The target is a bacterial thioesterase: MDYNDEKDIRLIRIYQQIISVPPSCIDFNGHANNTVYIHWMQEVAVAHSTANGWSPERYQQNQAGWFARRHCLDYLKPALVDQSLTIQTWVAGFQKTRSMRRYQICHQATPIFRAETEFVYFDFERQRPARPPRILVESFEVVADIDQELISILGG

The starting nanobody, numbered sequentially along its chain: QVQLQESGGGLVQPGGSLRLSCAASGFSLRFYSMSWVRQAPGEGREWVSGILAPFGATDYADSVKGRFTIARDNVKNTLYLLMDSLKSDDTAVYYCAKLPFGFSGFDIDLFDSWGQGTQVTVSS

Modelled complex:
């Protein structure tokens, strides 16, 4: 690509990534520890935002950024050592100064974990929450019903 | 290039005071959650104090509350730890550490940049 123009970036609605569960992530119960799920969520959220043109560097140049206010995590099945997992993430909504990001982790197409994060957009220049700029909101297509999207993608 | 350089450690008697400094380059401190973490000989790392992005709220480990004060100077891009009423149990290497942008909390495993550390020794 000869240049980085925001109009040329193909926006990803549902970002996904393969992750593995190395032994270093296993707690004394033989399962992935709770901290590692937050790490995966944050990594994939940054990756999705970056792929859609909003890297941490771009946020900092705009003296603003999303900061997590609350995580809600649903552990459906344990993640085990050496499993190959797929994590998916998408934006579920924007409202005033807030956004909702959702996550799902699957093993062989079976959901094992679901989560959501409520983000607040912070303006460092004004030192307060603020509405995200329109260009930022337009960089993410809202996915309101992930189960319908997954059925559609899988042909089903 | 993100760099953190600590200074101000040394030998001090019990009840004494020290001020640690952490000069940051390659990023602006104001956008990141920052912490002081210490490691005594033969021990694991212990979180000491931090400043949270984006609001600048401060917090302290119970072992240092009322004795230590974290502060920052955004113009000098420097983080400080003011240590008063020092005890022998405070003897450790003290590190300045940075979280990635957008991260909050003080999980040591999530810090992405560390200084080289400065030794604090409290003995009579």
């Amino acid at each position: 690509m000869d240049y980085n123009d925001e109009k040329d970036i193909r926006l990803i609605r549902i970002y996904q990534q393969i992750i593995s569960v190395p032994p270093s992530c296993i707690d004394f119960n033989g399962h992935a520890n709770n901290t590692v799920y937050i790490h995966w969520m944050q990594e994939v959220a940054v990756a999705h935002s970056t792929a859609n043109g909003w890297s941490p560097e771009r946020y900092q140049q705009n003296q603003a950024g999303w900061f997590a206010r609350r995580h809600c995590l649903d552990y459906l099945k344990p993640a085990l050592v050496d499993q190959s997992l797929t994590i998916q993430t998408w934006v579920a909504g924007f409202q005033k100064t807030r956004s909702m990001r959702r996550y799902q982790i699957c093993h062989q197409a079976t959901p094992i974990f679901r989560a959501e994060t409520e983000f607040v957009y912070f303006d460092f220049e004004r030192q307060r929450p603020a509405r995200p700029p329109r260009i930022l909101v337009e960089s993410f297509e809202v996915v309101a019903d992930i189960d319908q999207e997954l059925i559609s993608i899988l042909g089903g | 290039q993100v760099q953190l350089q600590e200074s101000g450690g040394g030998l001090v008697q019990p009840g004494g005071s020290l001020r640690l400094s952490c000069a940051a380059s390659g990023f602006s401190l104001r956008f990141y959650s920052m912490s002081w973490v210490r490691q005594a000989p033969g021990e694991g790392r212990e979180w000491v104090s931090g400043i949270l992005a984006p609001f600048g709220a401060t917090d302290y480990a119970d072992s240092v509350k009322g004795r230590f004060t974290i502060a920052r100077d955004n113009v000098k891009n420097t983080l400080y730890l003011l240590m008063d009423s020092l005890k022998s149990d405070d003897t450790a290497v003290y590190y300045c550490a940075k979280l990635p942008f957008g991260f909050s909390g003080f999980d040591i495993d999530l810090f992405d940049s560390w200084g080289q550390g400065t030794q604090v020794t409290v003995s009579s």

All structures and binding effects here are model predictions, and experiments might show something different.

What's the verdict on changing the nanobody's tyrosine 32 to threonine?

Prediction: Unfavourable, with much weaker binding. Tyr32, in CDR1, rests against the target's Gln60 and hydrogen-bonds to it. Threonine keeps a hydroxyl but is probably too short to reach. The starting design remains the template, the best so far and the basis for the next change.

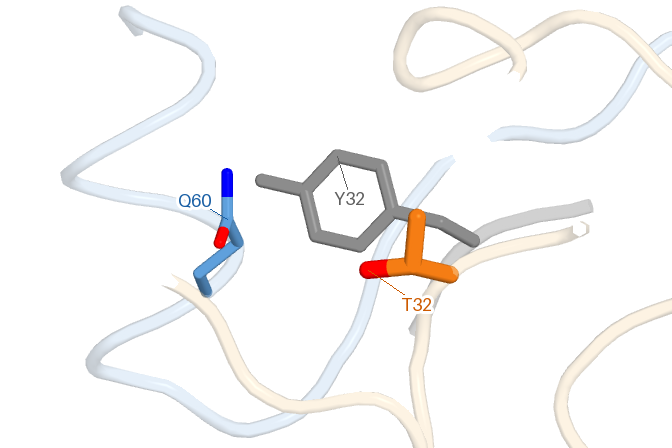
Tyrosine 32 to threonine near Gln60, overlaid on the template's pose, with the old side chain gray, the new one orange and target residues blue. Dashes in these pictures mark polar contacts in a single prediction; the discussion ignores those that don't recur across predictions.

How's binding affected by changing proline 54 to glutamine and glycine 102 to serine?

Prediction: Very negatively. Pro54 in CDR2 sits against the target's Phe67, Phe122 and Phe124, while Gly102 in CDR3 grazes its Trp66, Phe67 and Ala68. Polar glutamine may suit the aromatic patch poorly, and serine may crowd the surface, but their effects can't be separated.

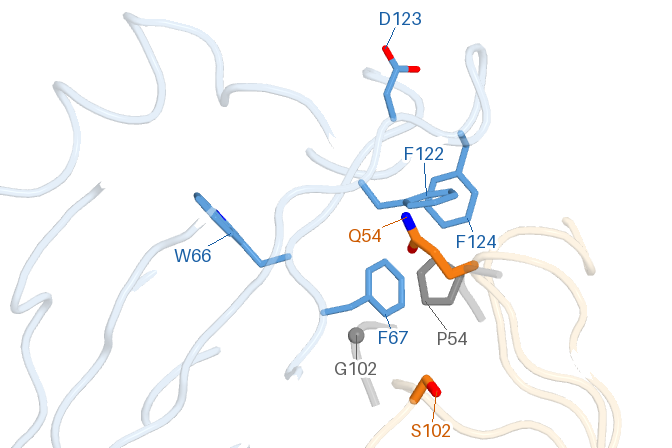
Proline 54 to glutamine and glycine 102 to serine, overlaid near target Trp66, Phe67, Phe122 and Phe124.

Is changing phenylalanine 101 to tryptophan expected to keep, gain or lose binding?

Prediction: Likely to gain a great deal. Phe101 in CDR3 lies against the target's Pro56, Tyr59, Gln60 and Gly65. Tryptophan keeps these contacts, reaches target Phe67 and adds a backbone hydrogen bond with Gln42. Its larger ring system probably fills the site better. This design becomes the template.

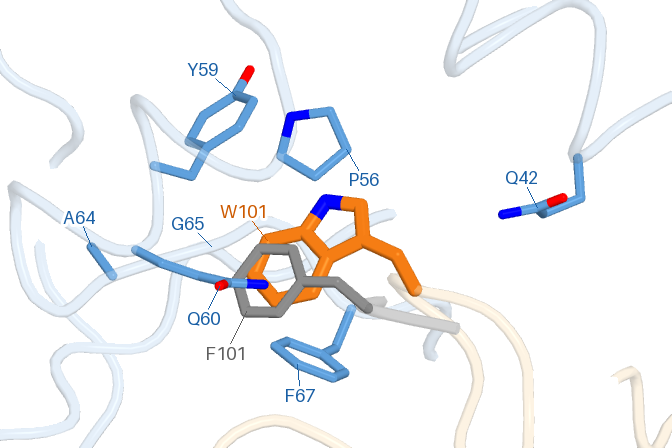
Phenylalanine 101 to tryptophan among target Gln42, Pro56, Tyr59, Gln60, Gly65 and Phe67.

Is proline 54 to asparagine a gain-of-affinity change?

Prediction: No, it sharply reduces affinity. Proline nestles against the target's Phe67, Phe122 and Phe124, whereas the asparagine design can't be placed reliably. This suggests that proline's nonpolar ring, its hold on the loop's shape, or both are important.

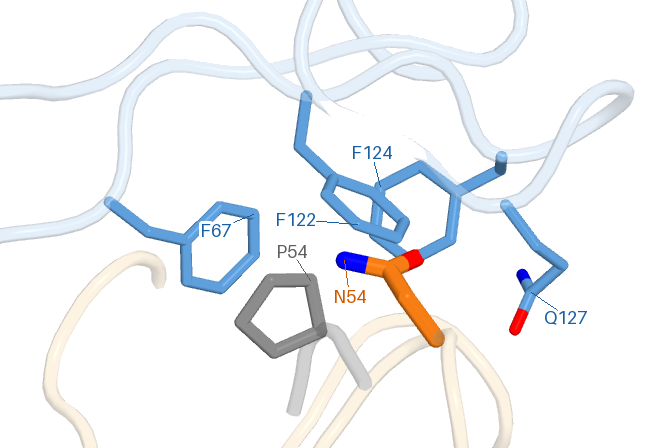
Proline 54 to asparagine, overlaid near target Phe67, Phe122, Phe124 and Gln127.

What's the verdict on phenylalanine 103 to asparagine?

Prediction: Unfavourable, with far weaker binding. In the template, Phe103 of CDR3 leans on Ile38 and Gln42 in a target helix. A small polar amide is probably a poor substitute for that hydrophobic surface.

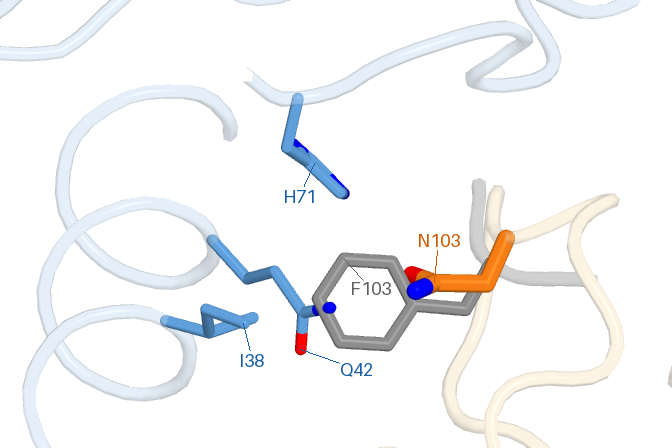
Phenylalanine 103 to asparagine beside target Ile38, Gln42 and His71.

How's binding affected by changing arginine 30 to tyrosine?

Prediction: Negatively, by a wide margin. Arg30 in CDR1 hydrogen-bonds to Gln63 in a target loop. Tyrosine's contacts are uncertain, but its stiff ring may be unable to put a donor where long, flexible arginine does.

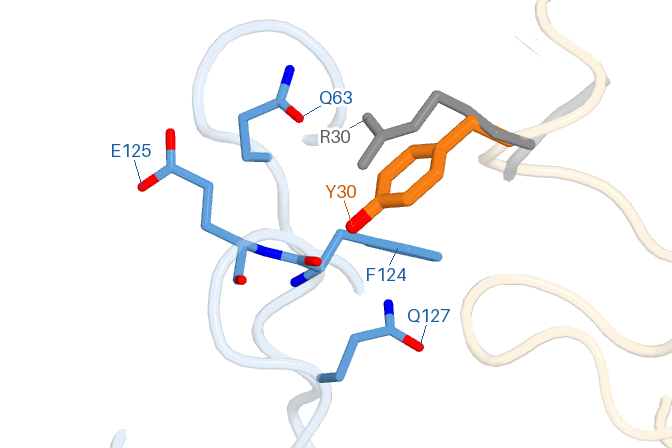
Arginine 30 to tyrosine, overlaid near target Gln63, Phe124, Glu125 and Gln127.

Would changing proline 54 to tyrosine and tryptophan 101 to isoleucine keep, gain or lose binding?

Prediction: Likely to lose much of it. The design gives up both the proline on the target's phenylalanine patch and the broad ring spanning its Pro56, Tyr59 and Phe67. Tyrosine may be too bulky and isoleucine too small, though neither can be blamed individually.

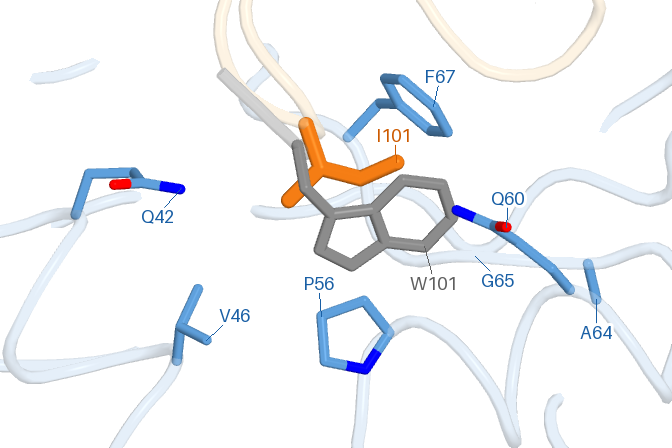
Tryptophan 101 to isoleucine, overlaid near target Gln42, Pro56, Gln60, Gly65 and Phe67.

Is tyrosine 32 to leucine a gain-of-affinity change?

Prediction: No, affinity falls steeply. Leucine's side chain cannot make Tyr32's hydrogen bond to target Gln60. Together with the threonine result, this suggests that the position needs both reach and a polar tip.

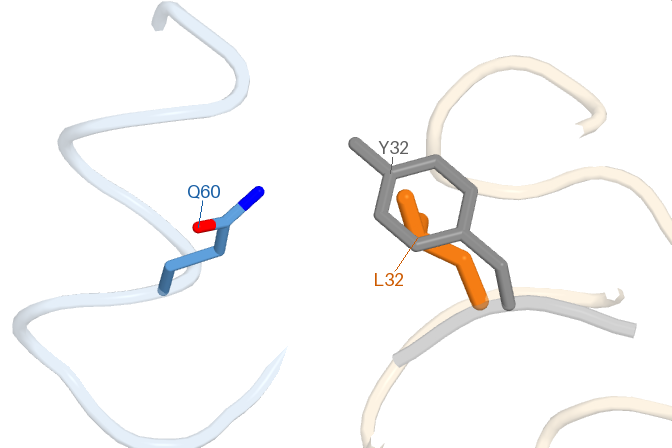
Tyrosine 32 to leucine beside target Gln60.

What's the verdict on phenylalanine 55 to glycine together with aspartate 109 to glycine?

Prediction: Favourable, with improved binding. In CDR2, position 55 trades contact with target Phe122 for a backbone hydrogen bond to Gln127, and the nanobody's Ala53 replaces Pro54 against target Phe124. In CDR3, Asp109 touches target Thr35 and has a backbone hydrogen bond with His39, while Gly109 only brushes them. Glycine may let the loops settle more comfortably, but neither change can claim the credit alone. Both enter the template.

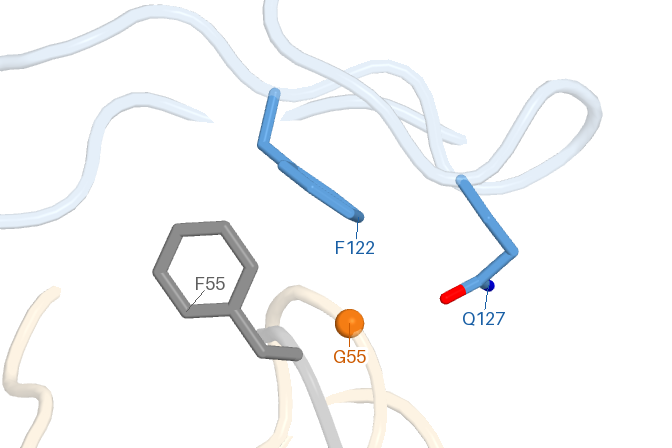
Phenylalanine 55 to glycine beside target Phe122 and Gln127.

How's binding affected by changing phenylalanine 103 to alanine?

Prediction: Very negatively. Phenylalanine covers target Ile38 and Gln42, while alanine hardly reaches Gln42 and Phe67. The nanobody also loses Pro100's contact with Gln42 and the backbone hydrogen bonds from Gly55 to Gln127 and Trp101 to Gln42, although its Ser104 gains a bond to target Ala68. Bulk at 103 seems to steady the wider interface.

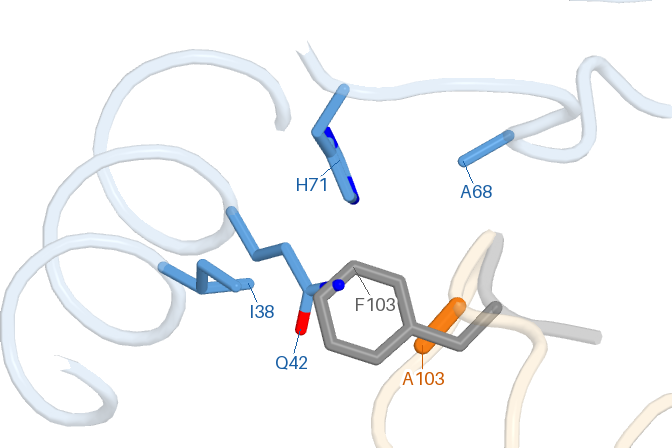
Phenylalanine 103 to alanine beside target Ile38, Gln42, Ala68 and His71.

Is changing serine 104 to threonine expected to keep, gain or lose binding?

Prediction: Likely to keep it about the same. Ser104 in CDR3 skims target Ala68, whereas threonine hydrogen-bonds to that residue's backbone and meets Phe67. The contacts don't explain why no gain follows. The template keeps serine.

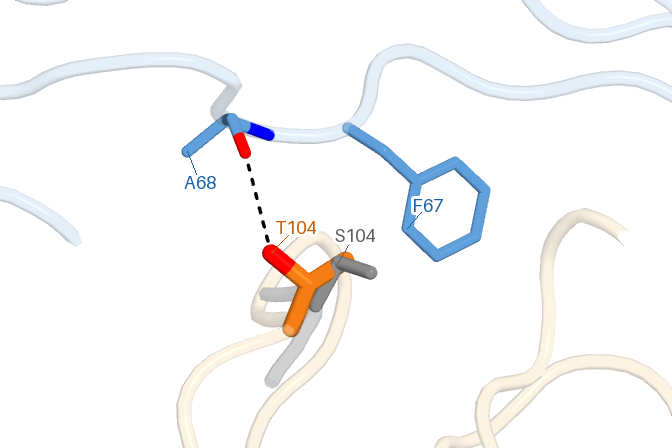
Serine 104 to threonine beside target Phe67 and Ala68.

Does changing glycine 56 to threonine and tryptophan 101 to valine raise affinity?

Prediction: No, it greatly reduces affinity. Gly56 in CDR2 lies just within reach of target Gln127, while Trp101 engages the target's Gln42, Pro56, Tyr59, Gln60 and Gly65. Valine probably leaves much of that site empty, though threonine could also disturb CDR2.

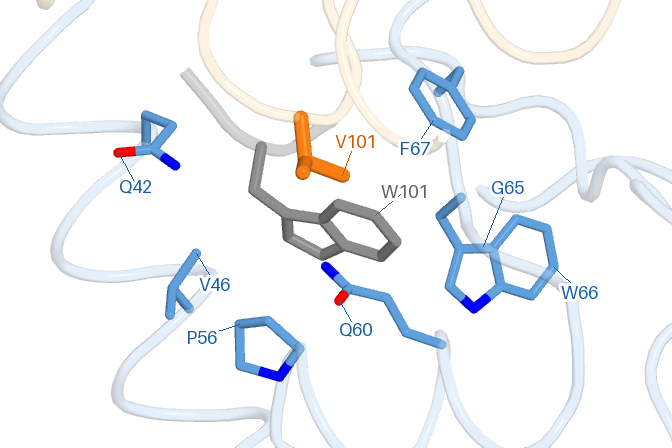
Tryptophan 101 to valine, overlaid near target Gln42, Pro56, Gln60, Gly65 and Phe67.

What's the verdict on phenylalanine 31 to leucine?

Prediction: Unfavourable, with much weaker binding. Phe31 in CDR1 fits against the target's Gln60, Gln63 and Phe124, and the leucine design has no dependable placement. Hydrophobicity alone seems insufficient here, perhaps because it takes a broad, flat ring to span these residues.

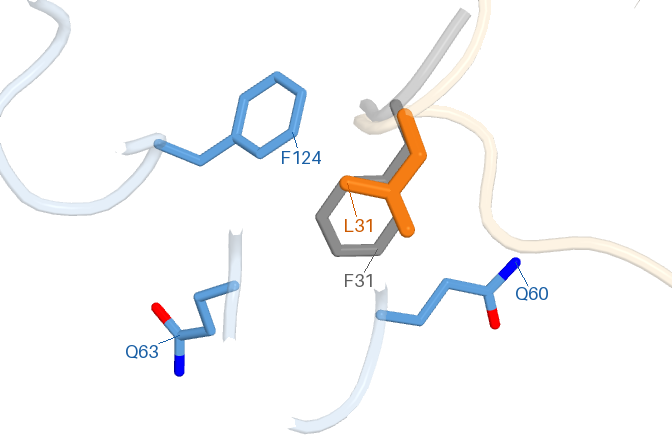
Phenylalanine 31 to leucine beside target Gln60, Gln63 and Phe124.

How's binding affected by changing glycine 55 to alanine and leucine 110 to isoleucine?

Prediction: It isn't, really. Ala55 exchanges the backbone hydrogen bond to target Gln127 for contact with Phe122. In CDR3, Ile110 keeps target Ile38 but lets go of Thr35. The nanobody's Pro54 takes target Phe124 back from Ala53, and Phe103 reaches target His71. These small trades may cancel out, and the template stays as it is.

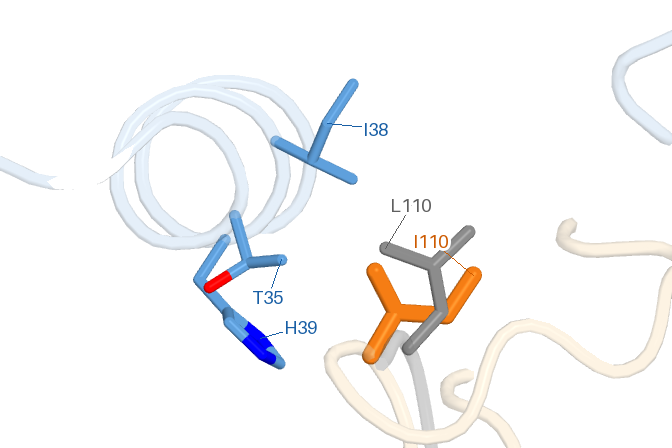
Leucine 110 to isoleucine beside target Thr35, Ile38 and His39.

Would changing phenylalanine 103 to leucine keep, gain or lose binding?

Prediction: Likely to gain binding. Leucine meets target Ile38 and Gln42 just as phenylalanine does, so the contacts alone don't explain the gain. It may fit the helix more snugly while keeping the hydrophobic bulk that alanine and asparagine lack. The change is carried forward.

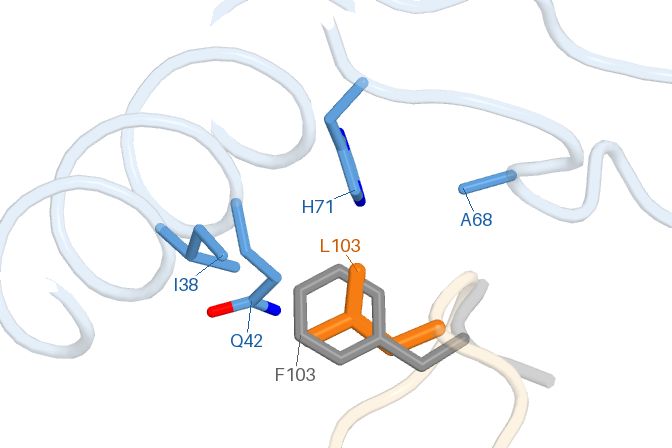
Phenylalanine 103 to leucine beside target Ile38, Gln42, Ala68 and His71.

Which design comes out best overall?

The one combining phenylalanine 55 to glycine, phenylalanine 101 to tryptophan, phenylalanine 103 to leucine and aspartate 109 to glycine. Its interface is modelled with confidence, and it is predicted to bind far better than the starting nanobody.

Its sequence: QVQLQESGGGLVQPGGSLRLSCAASGFSLRFYSMSWVRQAPGEGREWVSGILAPGGATDYADSVKGRFTIARDNVKNTLYLLMDSLKSDDTAVYYCAKLPWGLSGFDIGLFDSWGQGTQVTVSS

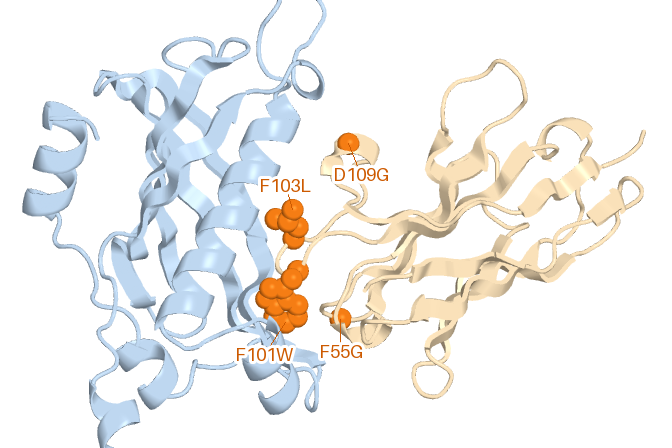
The final complex, with the target pale blue, the nanobody pale orange and side chains that differ from the start as orange spheres.

What does this target want from a binder?

In CDR3, the predictions favour tryptophan at 101, spread across the target's Pro56, Tyr59, Gln60, Gly65 and Phe67. At 103 they favour a sizeable hydrophobic side chain against target Ile38 and Gln42, with leucine the best of those tried. In CDR1, they favour keeping Arg30 and Tyr32 for hydrogen bonds to target Gln63 and Gln60, with aromatic Phe31 between them. In CDR2, they favour Pro54 on the target's phenylalanine patch.

Glycines at 55 and 109 are favoured as a pair, and in the final model they make backbone hydrogen bonds with target Gln127 and His39, while the nanobody's Gly102 bonds to the backbone of target Ala68. Threonine at 104, or alanine at 55 with isoleucine at 110, appears tolerated without benefit.

The predictions argue against alanine or asparagine at 103, a polar amide at 54, tyrosine at 30 and removing the rings at 31 or 32. Smaller branched residues at 101 also look risky, though they appear only alongside other changes.